# Nanobody substitutions against an OmpA-like domain

The target is an OmpA-like domain-containing protein from Rhodocyclales.

Target sequence: MGRIQLDQLANRIRELNLNVVLAVGHTDRLGSNAYNQRLSERRVAAVKSYLVSQGVEAGRIYTEGRGESQPLTGTACDAIVNRAELIACLQPDRRVEVIALR

Starting nanobody, numbered sequentially like the target: QVQLVETGGGSVQAGDSLTLSCAASERLSNIYNIGWYRQVPGKEREPVAALTISDGSTNYADSVEGRFTISRDNAKNTMYLRMSSLKPEDTAVYYCAAKLRLVTSIYLRYWGQGTQVTVSS

Here is the predicted structure of the unmutated complex.
């Protein structure tokens, strides 16, 4: 996740007047469960660190990694055998979900 | 801040029908999907129905398929869950949810506060 994307996220949080959020990291199903769990955790930790550096209060941001367990794509990519096409199809699963808590 | 408000919950008998409504306090833009979830005390919130905005496709939990219908009135900023042939197992707090795309690969989820549905045998 690039710095431009994170700047846009910080701006969106401010524009929407979000107070307390939970940031949940997700991966696609490529790779082991354990690897993907740690990857998802590291990604949202980095997101939180960046937002705090931009002035968002740390106590307003909770983080969680869910690895590959909650795919957005469901079974939509199951028939794809070409690896590059599969990686592209699974892209929506490689995401962060921000949940507005209050 | 946007709030989602559910209405239409209540107590009914097995076999009855009930329609839940969910209204957003402000117009939402860049919606990826809308949906309904339910939660029984002591268990995790589970998905019930979802509607993807881009193509209008729907997805239902196996336990409710054929009995429940999700729909949306974009003009009224409202979504619905029509529940028919209700069973005691459908008893739960029902939450509406909206998922917005904020930027590439980052989504924002709003949850409603929930409405109780109780189905007596």
């Amino acid at each position: 996740m690039g710095r431009i994307q994170l700047d846009q996220l910080a701006n969106r949080i401010r524009e929407l007047n979000l107070n307390v959020v939970l940031a949940v990291g997700h991966t696609d199903r490529l790779g082991s469960n354990a690897y993907n769990q740690r990857l998802s955790e590291r990604r949202v930790a980095a997101v939180k660190s960046y937002l705090v550096s931009q002035g968002v209060e740390a106590g307003r941001i909770y983080t969680e990694g869910r690895g590959e367990s909650q795919p957005l794509t469901g079974t939509a990519c199951d028939a794809i055998v070409n690896r590059a096409e599969l990686i592209a199809c699974l892209q929506p699963d490689r995401r962060v979900e921000v949940i507005a808590l209050r | 801040q946007v709030q989602l408000v559910e209405t239409g919950g209540g107590s009914v008998q097995a076999g009855d029908s009930l329609t839940l409504s969910c209204a957003a306090s402000e117009r939402l833009s860049n919606i990826y999907n809308i949906g309904w979830y339910r939660q029984v005390p002591g268990k995790e919130r589970e998905p019930v129905a979802a509607l993807t905005i881009s193509d209008g496709s729907t997805n239902y939990a196996d336990s409710v398929e054929g009995r429940f219908t999700i729909s949306r009135d974009n003009a009224k900023n409202t979504m619905y869950l029509r529940m028919s042939s209700l069973k005691p197992e459908d008893t739960a707090v029902y939450y509406c949810a909206a998922k917005l795309r904020l930027v590439t690969s980052i989504y924002l989820r709003y949850w409603g506060q929930g409405t109780q549905v109780t189905v007596s045998s």

All structures and binding outcomes here are computed predictions, and none was measured experimentally.

## 1. Positions 30 and 102

The first candidate put serine in place of Asn30 in CDR1 and isoleucine in place of Leu102 in CDR3. It was expected to be a stronger binder and became the current lead. Ile102 kept leucine's packing against the target's helical Leu9 and Arg12 and added Gln8, though the backbone hydrogen bond to Arg12 disappeared. Ser30 grazed Arg12, where asparagine had made no lasting contact. Isoleucine may fit the helix better, but neither substitution was tested alone.

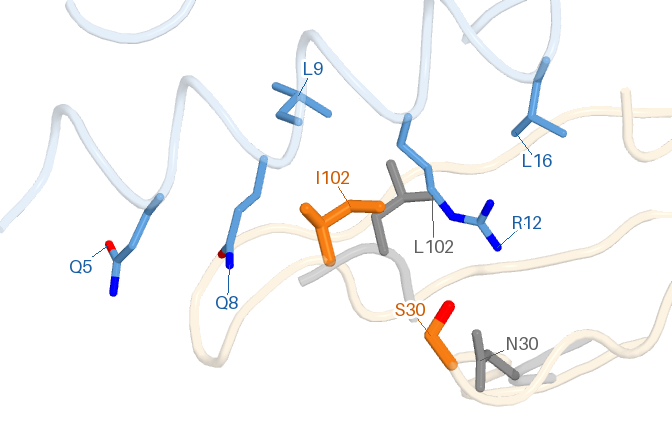
Isoleucine in place of Leu102 and serine in place of Asn30 near target Gln8, Leu9 and Arg12, with old side chains gray, new ones orange and target residues blue. Throughout, dashed lines are the polar contacts of just the one model drawn; the text follows the consensus of the predictions, so the two can differ.

## 2. Positions 26 and 110

With histidine in place of Glu26 in CDR1 and glutamine in place of Tyr110 in CDR3, computed binding fell sharply. No reliable complex emerged, and the lead stood. Glu26 had only brushed the target's Arg12, whereas Tyr110 had covered its Leu16 and Leu18, so losing that ring seemed the likelier cause.

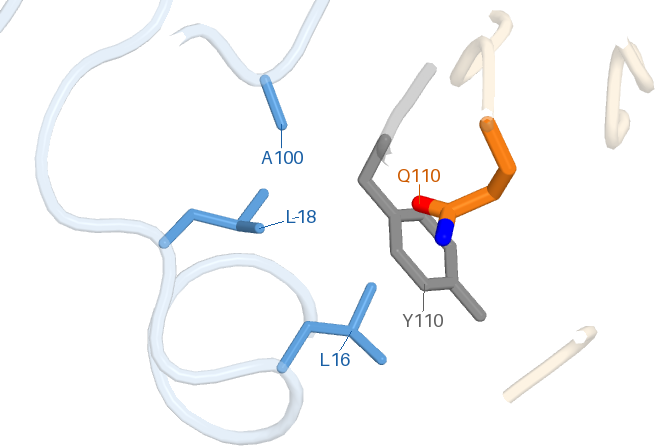
Glutamine in place of Tyr110, with target Leu16, Leu18 and Ala100.

## 3. Position 32

Aspartate in place of Tyr32 in CDR1 was expected to reduce affinity and was dropped. The tyrosine had rested on the target's loop residue Leu72, a contact the short, charged aspartate could not hold. The salt bridge from nanobody Lys99 to target Glu97 also vanished, suggesting that the ring helped position its neighbors.

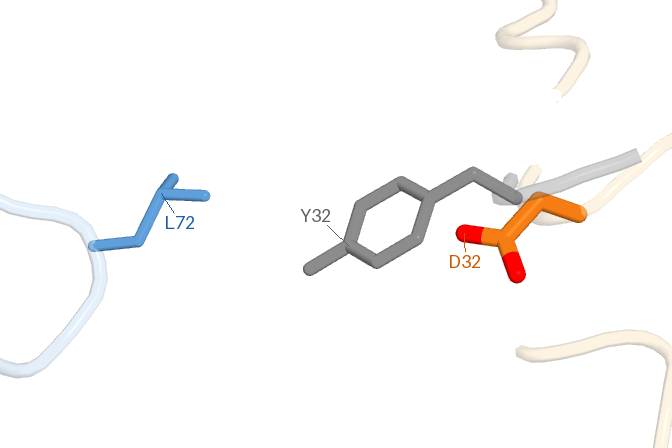
Aspartate in place of Tyr32, with target Leu72.

## 4. Positions 107 and 109

Phenylalanine in place of Tyr107 and lysine in place of Arg109, both in CDR3, gave a candidate expected to be a weaker binder, so the lead stayed. Both positions kept their backbone hydrogen bonds to the target strand at Val96, Val98 and Ala100. Phe107 still lay against Arg95 and Glu97 but lost Leu72. Tyrosine's extra reach may have mattered, although the lysine could also have contributed.

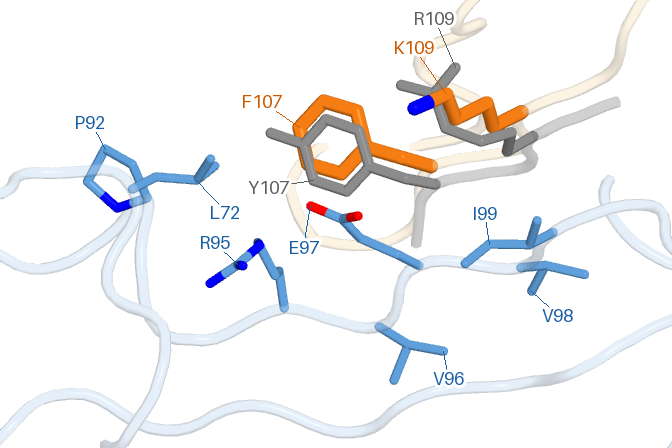
Phenylalanine in place of Tyr107 and lysine in place of Arg109, with target Leu72 and Arg95 through Ile99.

## 5. Positions 104 and 108

Proline in place of Thr104 and glutamate in place of Leu108, both in CDR3, were expected to reduce affinity greatly. The model found no convincing arrangement, and both were discarded. Thr104 had touched the target's Gln91, and Leu108 its Ile13 and Val98. A charge against those hydrophobic residues could be costly, but proline also restricts the backbone, and this pair could not separate the effects.

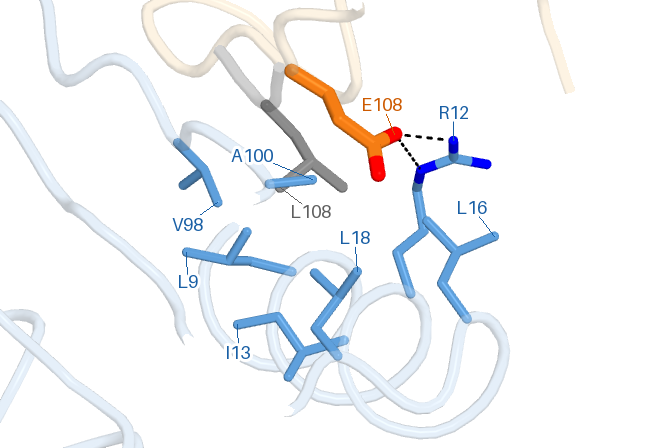
Glutamate in place of Leu108, with target Arg12, Ile13 and Val98.

## 6. Position 105

Glutamate in place of Ser105 in CDR3 left computed binding essentially unchanged and was not retained. Both residues bonded backbone to backbone with the target's Val96, which probably explains the tolerance. A new salt bridge between nanobody Glu26 and target Arg12 brought no evident net benefit.

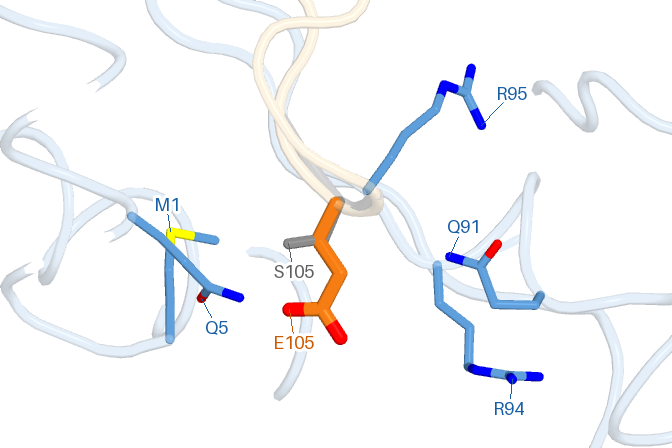
Glutamate in place of Ser105, with target Gln91, Arg94 and Arg95.

## 7. Position 106

With phenylalanine in place of Ile106 in CDR3, the candidate was expected to be a much weaker binder and was set aside. Isoleucine had sat against the target's Gln5 and Leu9. The ring kept Leu9 and reached Met1, Leu6, Val47 and Val96, while nanobody Ile102 lost target Gln8. Wider contact did not mean better fit; the ring may have crowded the space between helix and strand.

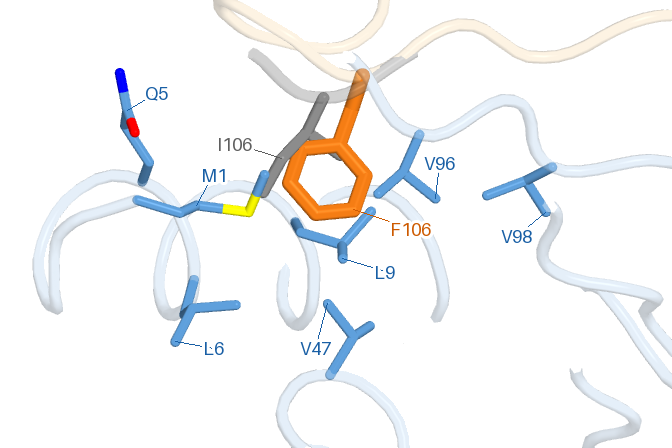
Phenylalanine in place of Ile106, with target Met1, Leu6, Leu9, Val47 and Val96.

## 8. Positions 108 and 110

Histidine in place of both Leu108 and Tyr110 sent computed binding steeply down, leaving no trustworthy docking and the same lead. The original residues had covered the target's Ile13, Val98, Leu16 and Leu18. Polar imidazole rings probably suited that greasy surface poorly, though the share of each is unknown.

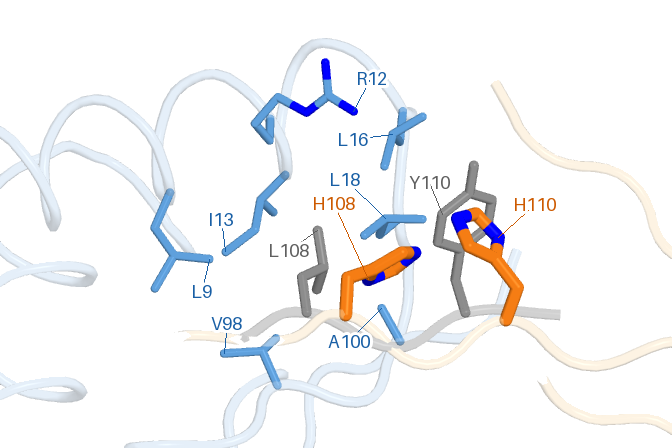
Histidine in place of Leu108 and Tyr110, with target Ile13, Leu16, Leu18 and Val98.

## 9. Position 109

Valine in place of Arg109 was expected to enhance affinity, and this candidate became the current lead. Arginine had been held by backbone bonds to the target's Val98 and Ala100. Valine kept the Val98 bond and packed against Glu97 and Ile99. Its branched side chain favors a strand conformation, which plausibly suited this pairing. Elsewhere, nanobody Glu44 gained a salt bridge to target Arg66.

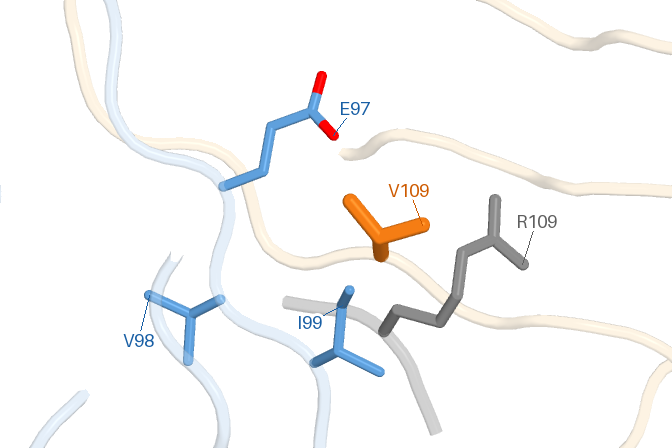
Valine in place of Arg109, with target Glu97, Val98 and Ile99.

## 10. Position 108

Computed binding went down with alanine in place of Leu108, so leucine stayed. It had packed against the target's Val98, which alanine's methyl group scarcely reached. The position appeared to need hydrophobic bulk.

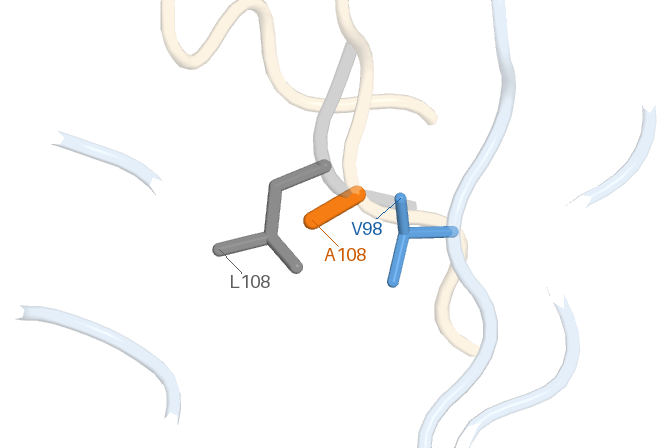
Alanine in place of Leu108, with target Val98.

## 11. Position 107

Tryptophan in place of Tyr107 was expected to make a weaker binder and was not adopted. It preserved the packing on the target's Leu72, Arg95 and Glu97 and the backbone bonds to Val96 and Val98, and hydrogen bonds even appeared elsewhere. The contacts did not explain the decline.

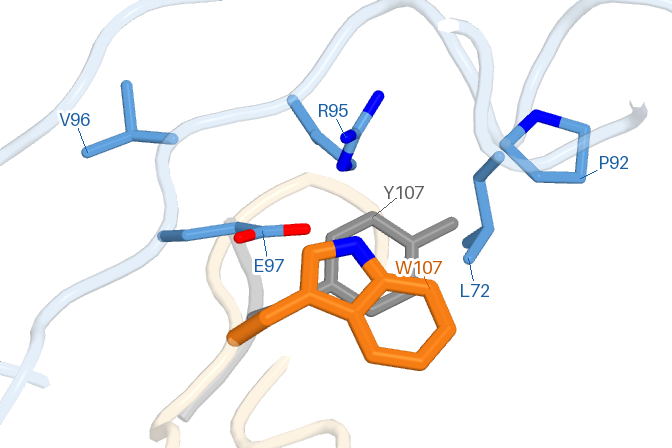
Tryptophan in place of Tyr107, with target Leu72, Arg95, Val96 and Glu97.

## 12. Positions 32 and 107

Isoleucine in place of Tyr32, together with valine in place of Tyr107, was expected to reduce affinity severely, and the lead held. Ile32 lost the target's Pro92 and only skimmed Leu72. Val107 kept its backbone bonds and Glu97 contact but lost Leu72 and Arg95. These smaller hydrophobic residues apparently could not span the surface the rings had covered.

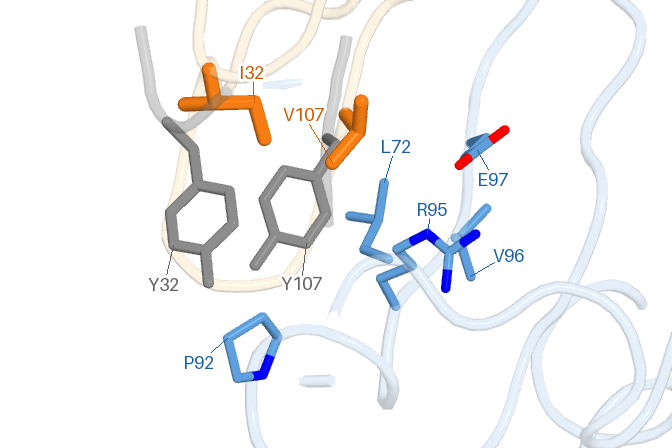
Isoleucine in place of Tyr32 and valine in place of Tyr107, with target Leu72, Pro92 and Arg95.

## 13. Positions 99 and 105

This candidate carried asparagine in place of Lys99 and glutamine in place of Ser105, both in CDR3. It was expected to be a far weaker binder and went no further. Lysine, though near the target's positive Arg95, had formed a salt bridge with Glu97 and packed on Leu72; asparagine hardly touched either partner. Gln105 kept the Val96 backbone bond and reached Met1. Since position 105 had tolerated glutamate, losing lysine was the more plausible cause.

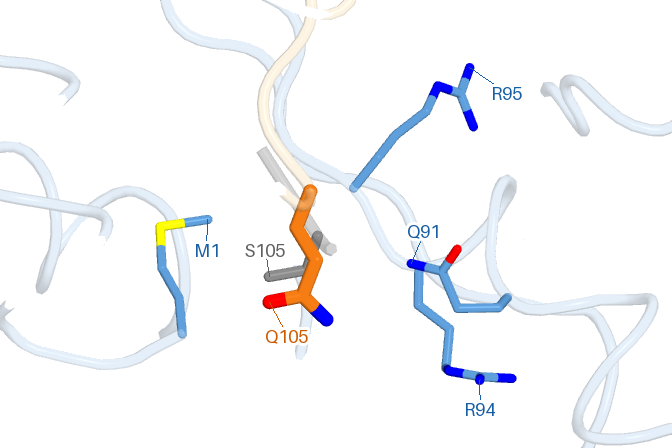
Glutamine in place of Ser105, with target Met1, Gln91, Arg94 and Arg95.

## 14. Positions 102 and 109

Valine in place of Ile102 and isoleucine in place of Val109 lowered computed binding greatly, and neither was kept. Val102 touched the target's Leu9, whereas Ile102 had no stable contact in this lead. Ile109 reproduced valine's contacts with Glu97, Val98 and Ile99. Nothing in these contacts accounted for so large a drop.

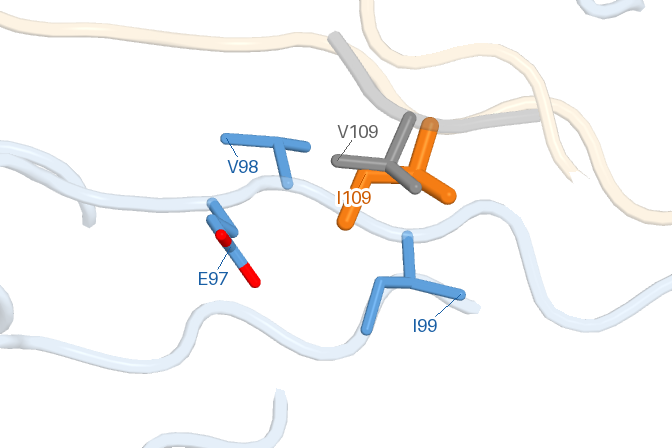
Isoleucine in place of Val109, with target Glu97, Val98 and Ile99.

## 15. Position 108

On its own, glutamate in place of Leu108 was expected to reduce affinity, leaving the lead unchanged. It formed a salt bridge with the target's Arg12 but gave up Val98. As with alanine, the lost hydrophobic packing seemed important, and an ion pair did not make up for it.

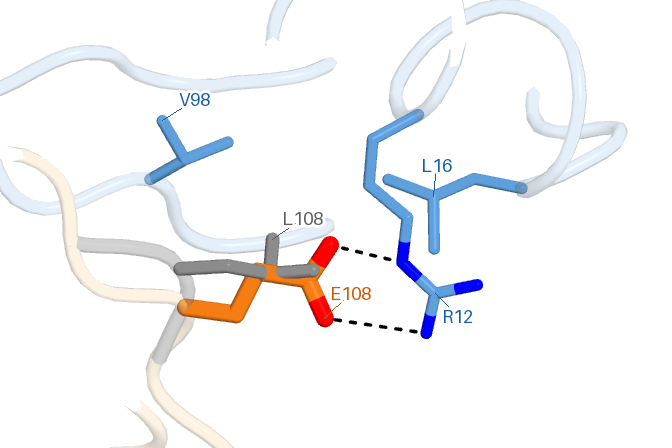
Glutamate in place of Leu108, with target Arg12, Leu16 and Val98.

## 16. Positions 57 and 104

Computed binding went up with phenylalanine in place of Ser57 in CDR2 and proline in place of Thr104, making this the current lead. Serine had made no lasting contact, but the ring settled on the target's Thr75 and Ala76, and nanobody Asn59 gained a hydrogen bond to Thr75. Pro104 gave up threonine's contacts with target Gln91 and brushed Gln5. The new CDR2 patch may have driven the gain, though neither substitution was isolated. Proline was at least compatible with this lead.

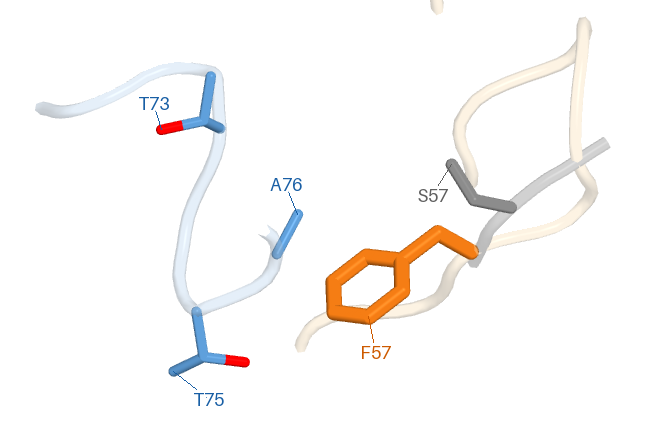
Phenylalanine in place of Ser57, with target Thr73, Thr75 and Ala76.

## 17. Position 103

Threonine in place of Val103 in CDR3 was expected to enhance affinity and was carried forward. It kept valine's packing on the target's Gln8 and added packing and a hydrogen bond to Gln5. Threonine has nearly valine's shape but carries a hydroxyl, which probably suited these polar helix residues. Nearby, the backbones of nanobody Pro104 and Ser105 gained bonds to target Gln91 and Gln5, respectively.

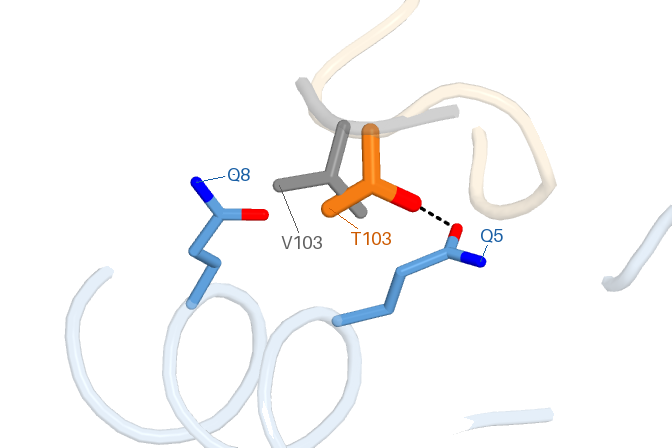
Threonine in place of Val103, with target Gln5 and Gln8.

## What the predictions favor

Candidate 17 was the best overall, carrying Ser30, Phe57, Ile102, Thr103, Pro104 and Val109. It had a confidently modelled interface and was expected to be a much stronger binder than the starting nanobody.

Final sequence: QVQLVETGGGSVQAGDSLTLSCAASERLSSIYNIGWYRQVPGKEREPVAALTISDGFTNYADSVEGRFTISRDNAKNTMYLRMSSLKPEDTAVYYCAAKLRITPSIYLVYWGQGTQVTVSS

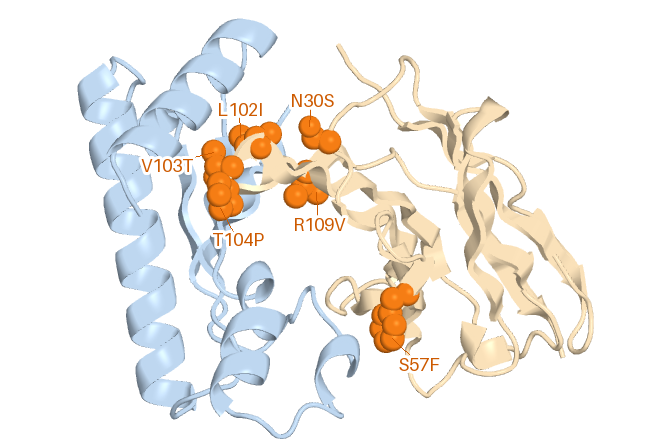
The final complex, with the target pale blue, the nanobody pale orange and side chains that differ from the start as orange spheres.

The predictions favored a CDR3 that pairs with the target strand at Val96 and Val98 through the backbones of positions 105, 107 and 109. Along it, they preferred compact Ile106 against Leu9 in the target helix, hydrophobic Leu108 on Val98, and branched Val109 over Glu97 and Ile99. Position 105 tolerated serine or glutamate.

Around this core, the favored designs kept tyrosines at 32 and 107 against the target's Leu72, and Lys99 paired with its Glu97. Small, polar Thr103 suited the target's Gln5 and Gln8. Ile102 beside target Leu9 and Phe57 on target Thr75 and Ala76 belonged to favorable pairs, so their individual value is less certain.

The predictions argued against phenylalanine at 106, a small or charged residue at 108, and replacing either tyrosine at 32 or 107. With less certainty, they also disfavored removing Lys99 or making Tyr110 more polar. Extra contacts alone were no guarantee of better computed binding.